Biochemist: The target is the Gll1213 protein from Gloeobacter: MSNAVGRSRPVSGNAAEPGAGSLQQAVAVDNYRAIKVLSIQFSLSRKQVKEIFGISERTQYRYERENPMLKPSVGDRLKRFRRILTQAVDLFEDEGEAERWLASSKVDLEGLAPLDLLGTDEGSKRVEQMLYRAEYGIFG

The starting minibinder is: GEAELEEARRRFQAAQAELAREANSGLSPEEREAMLREIAQREEFFGKLANAYLRSEDPFEREMLLEELEAMG

Folding the sequences together gives this model.
């Protein structure tokens, strides 16, 4: 028996995405619980979950009851979030440091945290660029 | 309830103790460091889940959080 009570599905933002290479598996696997876990991990308010993942606060309450499969648009935002988190973890070689970096206000972002930018493609690309510059470095 | 959280915490602590014993079982320094980092990360995450559970008044949210807490043990 792989788990005792069926409550054992590990839904974590820590896992690398499976490298299946099949398009049909890219978005259909995740349920709302994946978003909830990330919201706890990053201490996201319901307003922040709405902005980052596109799920209204009322819908979040309903999804906590139903735990539905994510719609493709929400799944795409989750993939974007995970990609950026993976990039940060690779840079810092520490999940805790990556999380703190994403949550901390930055002078380069006029006091916003990188997390505050992840609701849009443009903001997400800016965060990716910051991570890229840090990795390949001014300090050579 | 609080009783279920207490049970989840006991199971979690037992799992952490097992990981700690494994970390001291003759692993390479690199493997041990990775395992200690995992133990610390799990401890932090469990704390966040438990705090969210205690603050929540929504029975469905509480059930989802409790399932996650139990999965960590």
């Amino acid at each position: 028996m792989s788990n005792a009570v069926g409550r054992s599905r590990p839904v974590s933002g820590n896992a690398a995405e499976p490298g299946a290479g099949s398009l049909q598996q890219a978005v259909a696997v995740d349920n709302y619980r994946a978003i909830k876990v990330l919201s706890i991990q990053f201490s996201l308010s319901r307003k922040q979950v709405k902005e980052i993942f596109g799920i209204s606060e009322r819908t979040q309450y309903r999804y906590e009851r139903e735990n539905p499969m994510l719609k493709p648009s929400v799944g795409d935002r989750l993939k974007r979030f995970r990609r950026i988190l993976t990039q940060a973890v690779d840079l810092f070689e520490d999940e805790g440091e990556a999380e703190r970096w994403l949550a901390s206000s930055k002078v380069d972002l006029e006091g916003l945290a990188p997390l505050d930018l992840l609701g849009t493609d443009e903001g997400s690309k800016r965060v990716e660029q910051m991570l890229y510059r840090a990795e390949y470095g001014i300090f050579g | 309830g609080e009783a279920e959280l207490e049970e989840a915490r006991r199971r979690f602590q037992a799992a952490q103790a097992e990981l700690a014993r494994e970390a001291n079982s003759g692993l390479s320094p690199e493997e041990r460091e990775a395992m200690l980092r995992e133990i610390a990360q799990r401890e932090e995450f469990f704390g966040k889940l438990a705090n969210a559970y205690l603050r929540s008044e929504d029975p469905f949210e509480r059930e989802m959080l409790l399932e996650e807490l139990e999965a960590m043990g």

Structural biologist: Every structure and binding effect here is computed, not measured.

Biochemist: Give me a call on the binder swaps F45S and E70Y: keep, cut, or indifferent?

Structural biologist: Cut; predicted binding worsens. Binder Phe45 rests against target Val37 and Gln41, whereas serine hydrogen-bonds to target Glu95 as the binder repositions. Tyr70 finds no lasting partner. Losing the ring's nonpolar cover may be the cost.

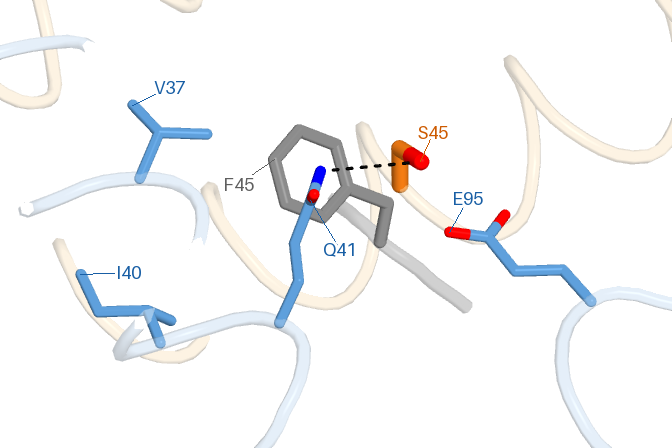
F45S (old side chain gray, new orange) beside target Val37, Ile40, Gln41 and Glu95 (blue). These views use one predicted model apiece and draw its polar contacts as dashes; the text goes by what most predictions agree on, which may be fewer bonds.

Biochemist: Would the binder bind better or worse after E22I, Q41M and E44R?

Structural biologist: Much worse, by prediction, with no reliable placement on the target. Binder Glu22 has no stable contact, Gln41 only grazes the target, and Glu44 sits near the like-charged target Glu99. Those contacts don't explain the drop.

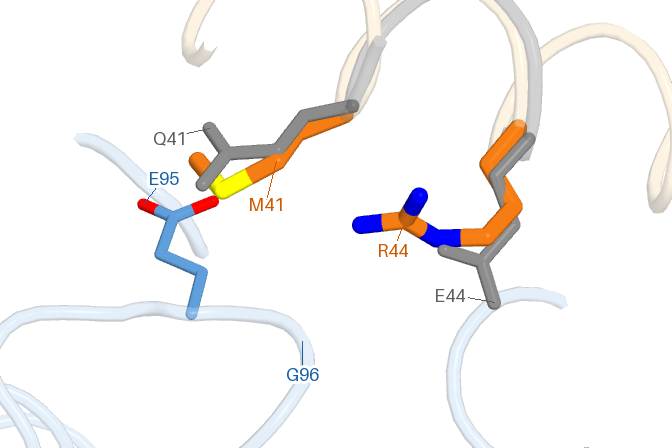
Q41M and E44R overlaid on the earlier pose, near target Glu95 and Gly96.

Biochemist: What is the expected affinity change for the L49I, L65T variant?

Structural biologist: A large predicted decrease, and its position is uncertain. Both binder leucines, on the second and third helices, lean on target Ile40. Side chains that branch nearer the backbone may not reach it as well.

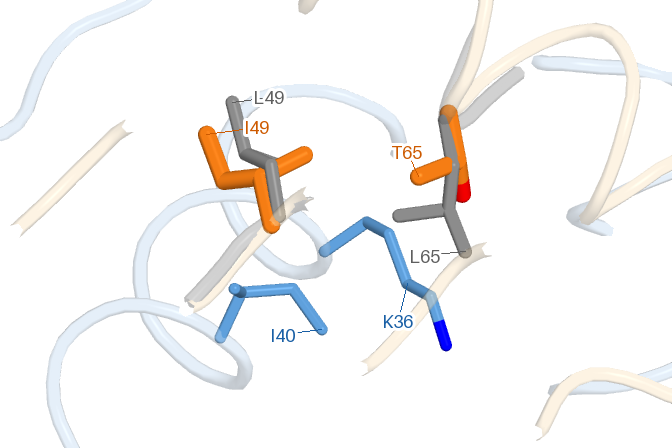
L49I and L65T overlaid on the earlier pose, near target Lys36 and Ile40.

Biochemist: Keep, cut, or indifferent on Q41M with F45M?

Structural biologist: Indifferent; predicted binding is flat, so the starting design remains the current lead. Binder Met45 preserves the contacts with target Val37 and Gln41, and Met41 lies against target Glu95. A flexible nonpolar chain apparently can stand in for the ring.

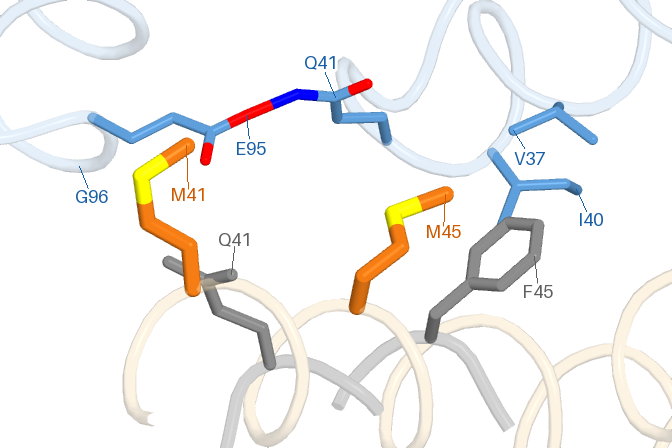
F45M and Q41M with target Val37, Gln41 and Glu95.

Biochemist: Better or worse after F60E, M64L and E68S?

Structural biologist: Worse, the prediction says. Binder Phe60 loses target Arg65, Met64 leaves its nest among target Tyr32, Arg33, Lys36, Glu64 and Asn67, and Glu68's salt bridge to target Arg33 goes. The binder docks differently, with Leu64 at target Ile138 and Ser68 hydrogen-bonded to target Arg133.

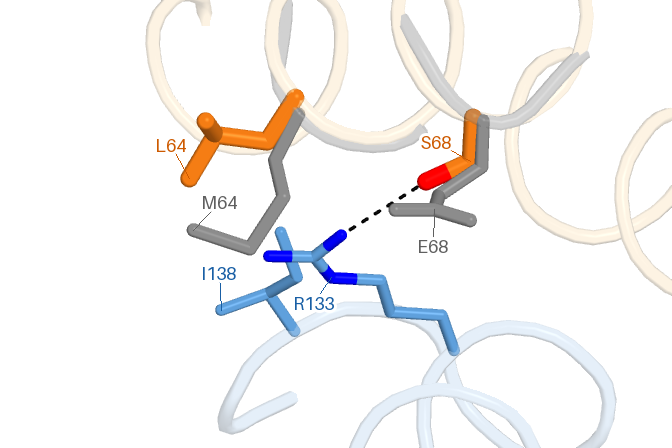
M64L and E68S near target Arg133 and Ile138, with the old binder overlaid on the new pose.

Biochemist: What affinity change is expected from F45W and D58L?

Structural biologist: A steep predicted decrease, without a trustworthy bound arrangement. Leucine removes a loop charge near target Glu64, which sounds helpful, but tryptophan may be too bulky against target Val37 and Gln41. Either swap could be responsible.

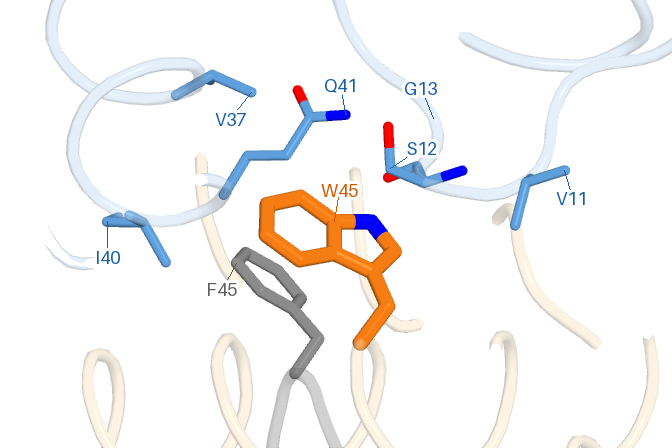
F45W with target Val37, Ile40 and Gln41.

Biochemist: Your call on R37K, E61D and L65I?

Structural biologist: Cut; modelled binding worsens sharply, and the docking is unresolved. Binder Arg37 is peripheral, but Glu61 forms salt bridges with target Lys36 and Arg46, which the shorter aspartate may struggle to span. Ile65 also reshapes the contact with target Ile40.

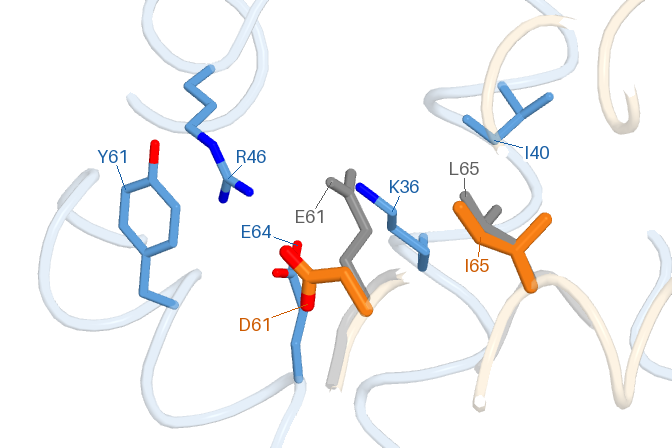
E61D and L65I overlaid on the earlier pose, near target Lys36, Ile40 and Arg46.

Biochemist: Would it bind better or worse with D58E, F60Y and L65V?

Structural biologist: Worse, apparently, in the model. The binder adopts another orientation: Val65 meets target Arg133 instead of Ile40, Glu58 brushes target Tyr136, and Tyr60 has no regular partner. Valine may be too short to hold the original site.

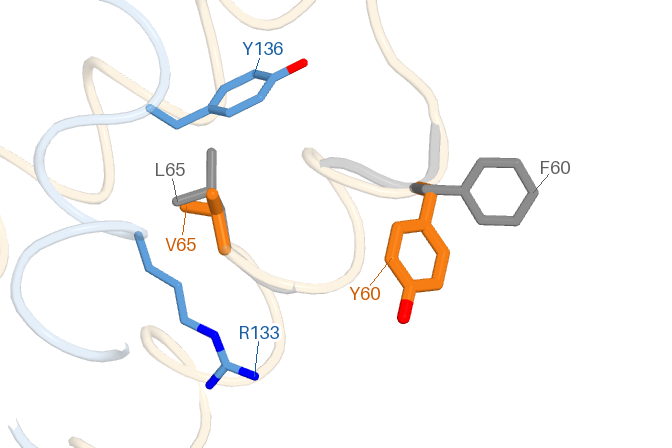
L65V and F60Y near target Arg133 and Tyr136, with the old binder overlaid on the new pose.

Biochemist: What should affinity do with R37A, F45Y and M64W?

Structural biologist: Fall a long way, as computed, with no credible complex. Binder Met64 fits between target side chains, including Tyr32 and Lys36, where a rigid tryptophan may not. Tyr45 also brings a hydroxyl toward nonpolar target Val37.

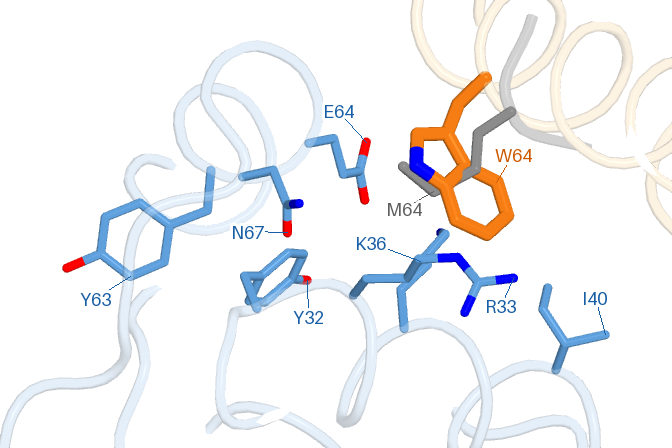
M64W among target Tyr32, Arg33, Lys36, Glu64 and Asn67.

Biochemist: R37Q and E70L: keep, cut, or indifferent?

Structural biologist: Cut; predicted binding weakens. Binder Arg37 skims target Glu93 and Asp94, and Glu70 skims target Arg7. Neither replacement holds a contact, and the binder moves. Perhaps those loose opposite-charge pairings help.

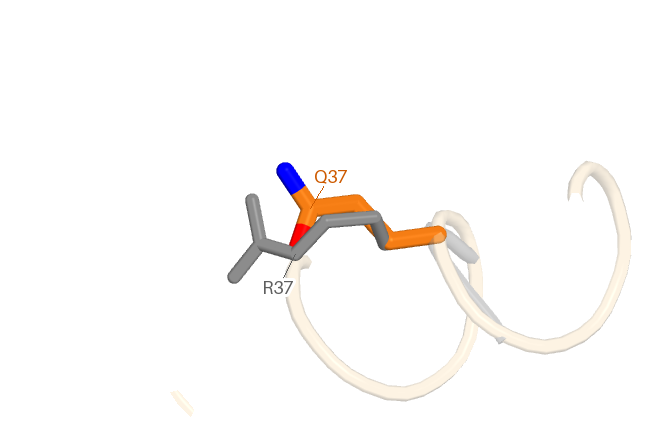
R37Q, with the old binder overlaid on the new pose and no target residue close enough to draw.

Biochemist: Better or worse with L65H, E68G and E70P?

Structural biologist: Far worse in the prediction, which cannot place the binder with confidence. Histidine puts a polar ring where leucine meets target Ile40, and glycine removes the salt bridge to target Arg33. Glycine and proline could also unsettle the third helix.

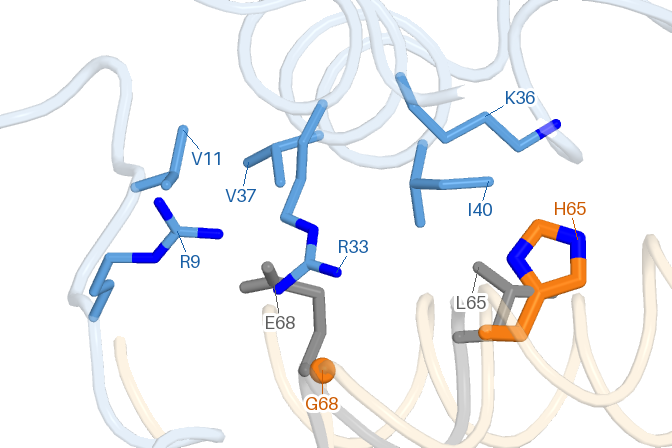
L65H and E68G overlaid on the earlier pose, near target Arg33, Val37 and Ile40.

Biochemist: What is the expected affinity change for Q41M, F45M and F60G?

Structural biologist: A large predicted increase, making this candidate the current lead. Binder Met45 reaches target Ile40 as well as Val37 and Gln41, Met41 meets target Glu95, and Asp58 gains target Tyr61. The methionines alone were neutral, so F60G makes the difference in their company. Glycine gives up most of the contact with target Arg65, but shedding the ring may let the binder settle more snugly.

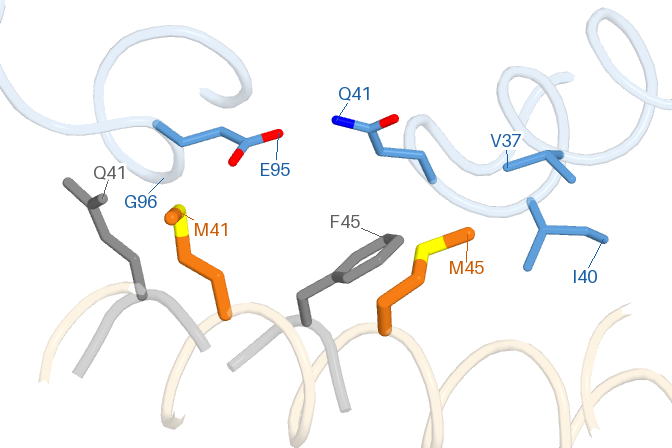
F45M and Q41M with target Val37, Ile40, Gln41 and Glu95.

Biochemist: Give me a call on M35L, E61K and E68K.

Structural biologist: Cut; predicted binding falls heavily, leaving no dependable docking. Binder Met35 has no consistent contact, but Glu61 pairs with target Lys36 and Arg46, and Glu68 with target Arg33. Lysines probably turn those attractions into repulsions.

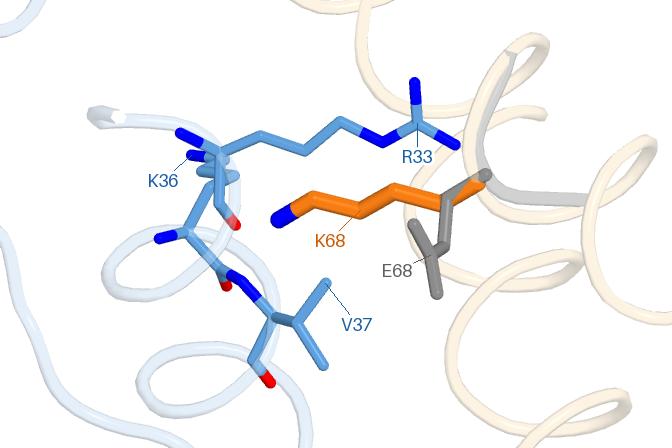
E68K overlaid on the earlier pose, near target Arg33, Lys36 and Val37.

Biochemist: Would the binder bind better or worse after E44R and E68L?

Structural biologist: Better, as predicted, and this becomes the current lead. Binder Leu68 sacrifices the salt bridge but still touches target Arg33 and Val37 and adds Leu23, which binder Met72 now reaches too. Arg44 makes only glancing contact, yet removes a negative charge near target Glu99. Nonpolar burial and charge relief could both contribute.

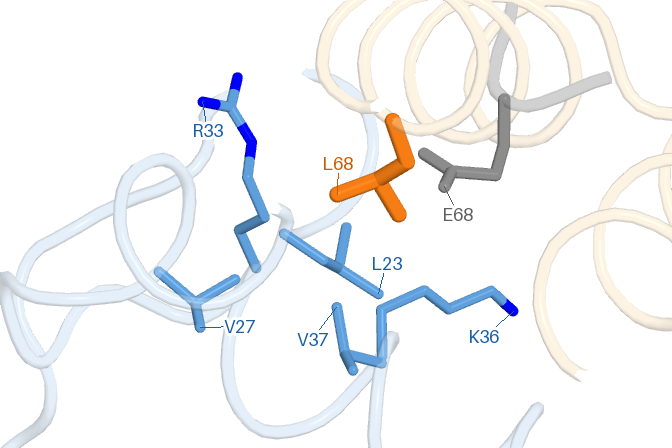
E68L with target Leu23, Arg33 and Val37.

Biochemist: What affinity change do you expect from E22Y, G60Q and E61Y?

Structural biologist: A large computed decrease, with the binder's location in doubt. Tyr61 cannot replace the binder's salt bridges to target Lys36 and Arg46, and Gln60 restores bulk where glycine may be making room. Position 22 has no stable contact to lose.

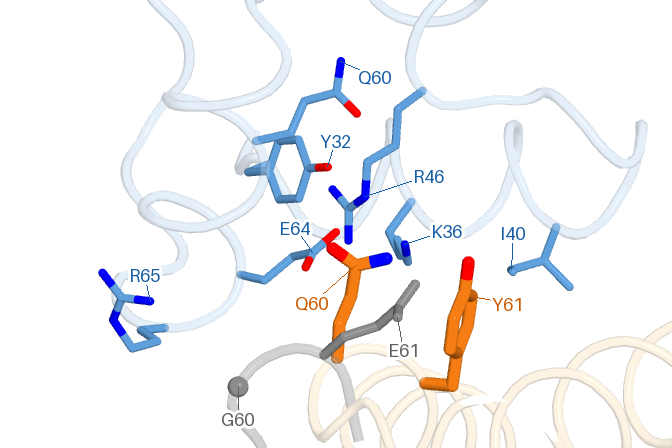
E61Y and G60Q overlaid on the earlier pose, near target Lys36, Arg46, Glu64 and Arg65.

Biochemist: Keep, cut, or indifferent on E38T and R44K?

Structural biologist: Indifferent; modelled binding is about level, so the current lead stays. Binder Lys44 gains a salt bridge to target Glu99, while Lys48 stops resting against target Gln41, perhaps offsetting it. Thr38 merely brushes target Ala15.

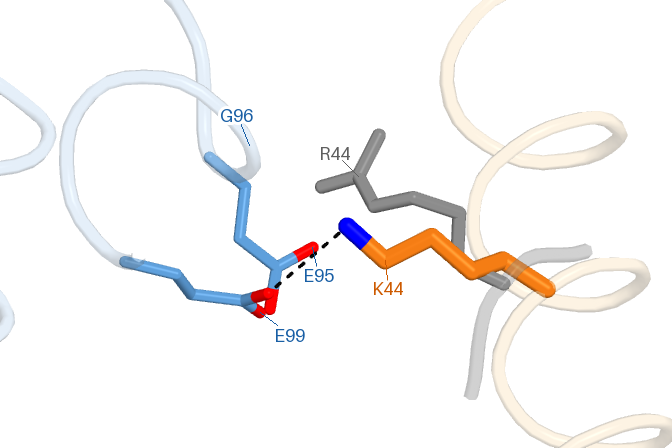
R44K with target Glu95, Gly96 and Glu99.

Biochemist: Better or worse after E22D and L68R?

Structural biologist: Much worse, the model suggests, with no convincing bound position. Binder Glu22 lies outside the interface, while Leu68 covers target Leu23 and Val37 beside Arg33. Arginine likely spoils that nonpolar fit and repels target Arg33.

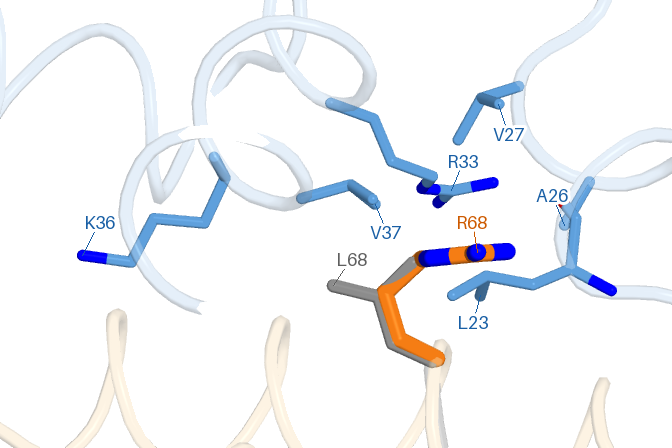
L68R overlaid on the earlier pose, near target Leu23, Arg33 and Val37.

Biochemist: Which design comes out best overall?

Structural biologist: The one carrying Q41M, E44R, F45M, F60G and E68L, predicted to bind far better than the start: GEAELEEARRRFQAAQAELAREANSGLSPEEREAMLREIAMRERMFGKLANAYLRSEDPGEREMLLELLEAMG

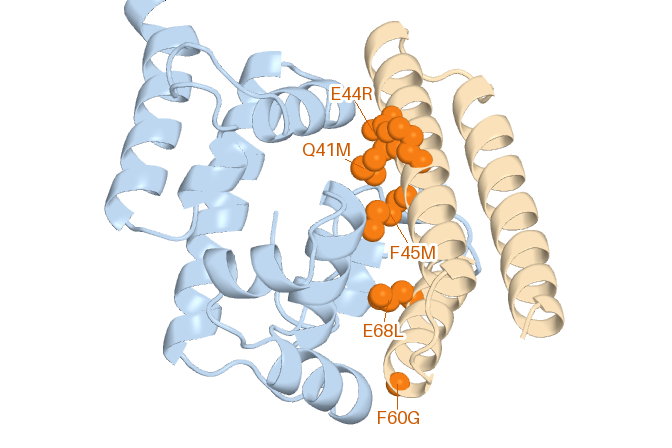
The final complex, target pale blue and binder pale orange, with changed side chains as orange spheres.

Biochemist: So what does this target want from a binder?

Structural biologist: The predictions favor nonpolar cover for target Leu23, Val37 and Ile40, supplied by binder Met45, Leu49, Leu65, Leu68 and Met72, with flexible Met64 nestled by target Tyr32 and Lys36. Around that core they favor complementary charges: binder Glu61 for target Lys36 and Arg46, Glu67 for target Arg33, and Lys48 for target Glu99. Binder position 44 accepts arginine or lysine, and glycine suits 60 alongside Met41 and Met45.

They argue against larger rings at binder positions 45 and 64, replacing Leu49 or Leu65, shortening Glu61 or removing its negative charge, and positive charge at 68. Those warnings are inferences, since each of those swaps came with others.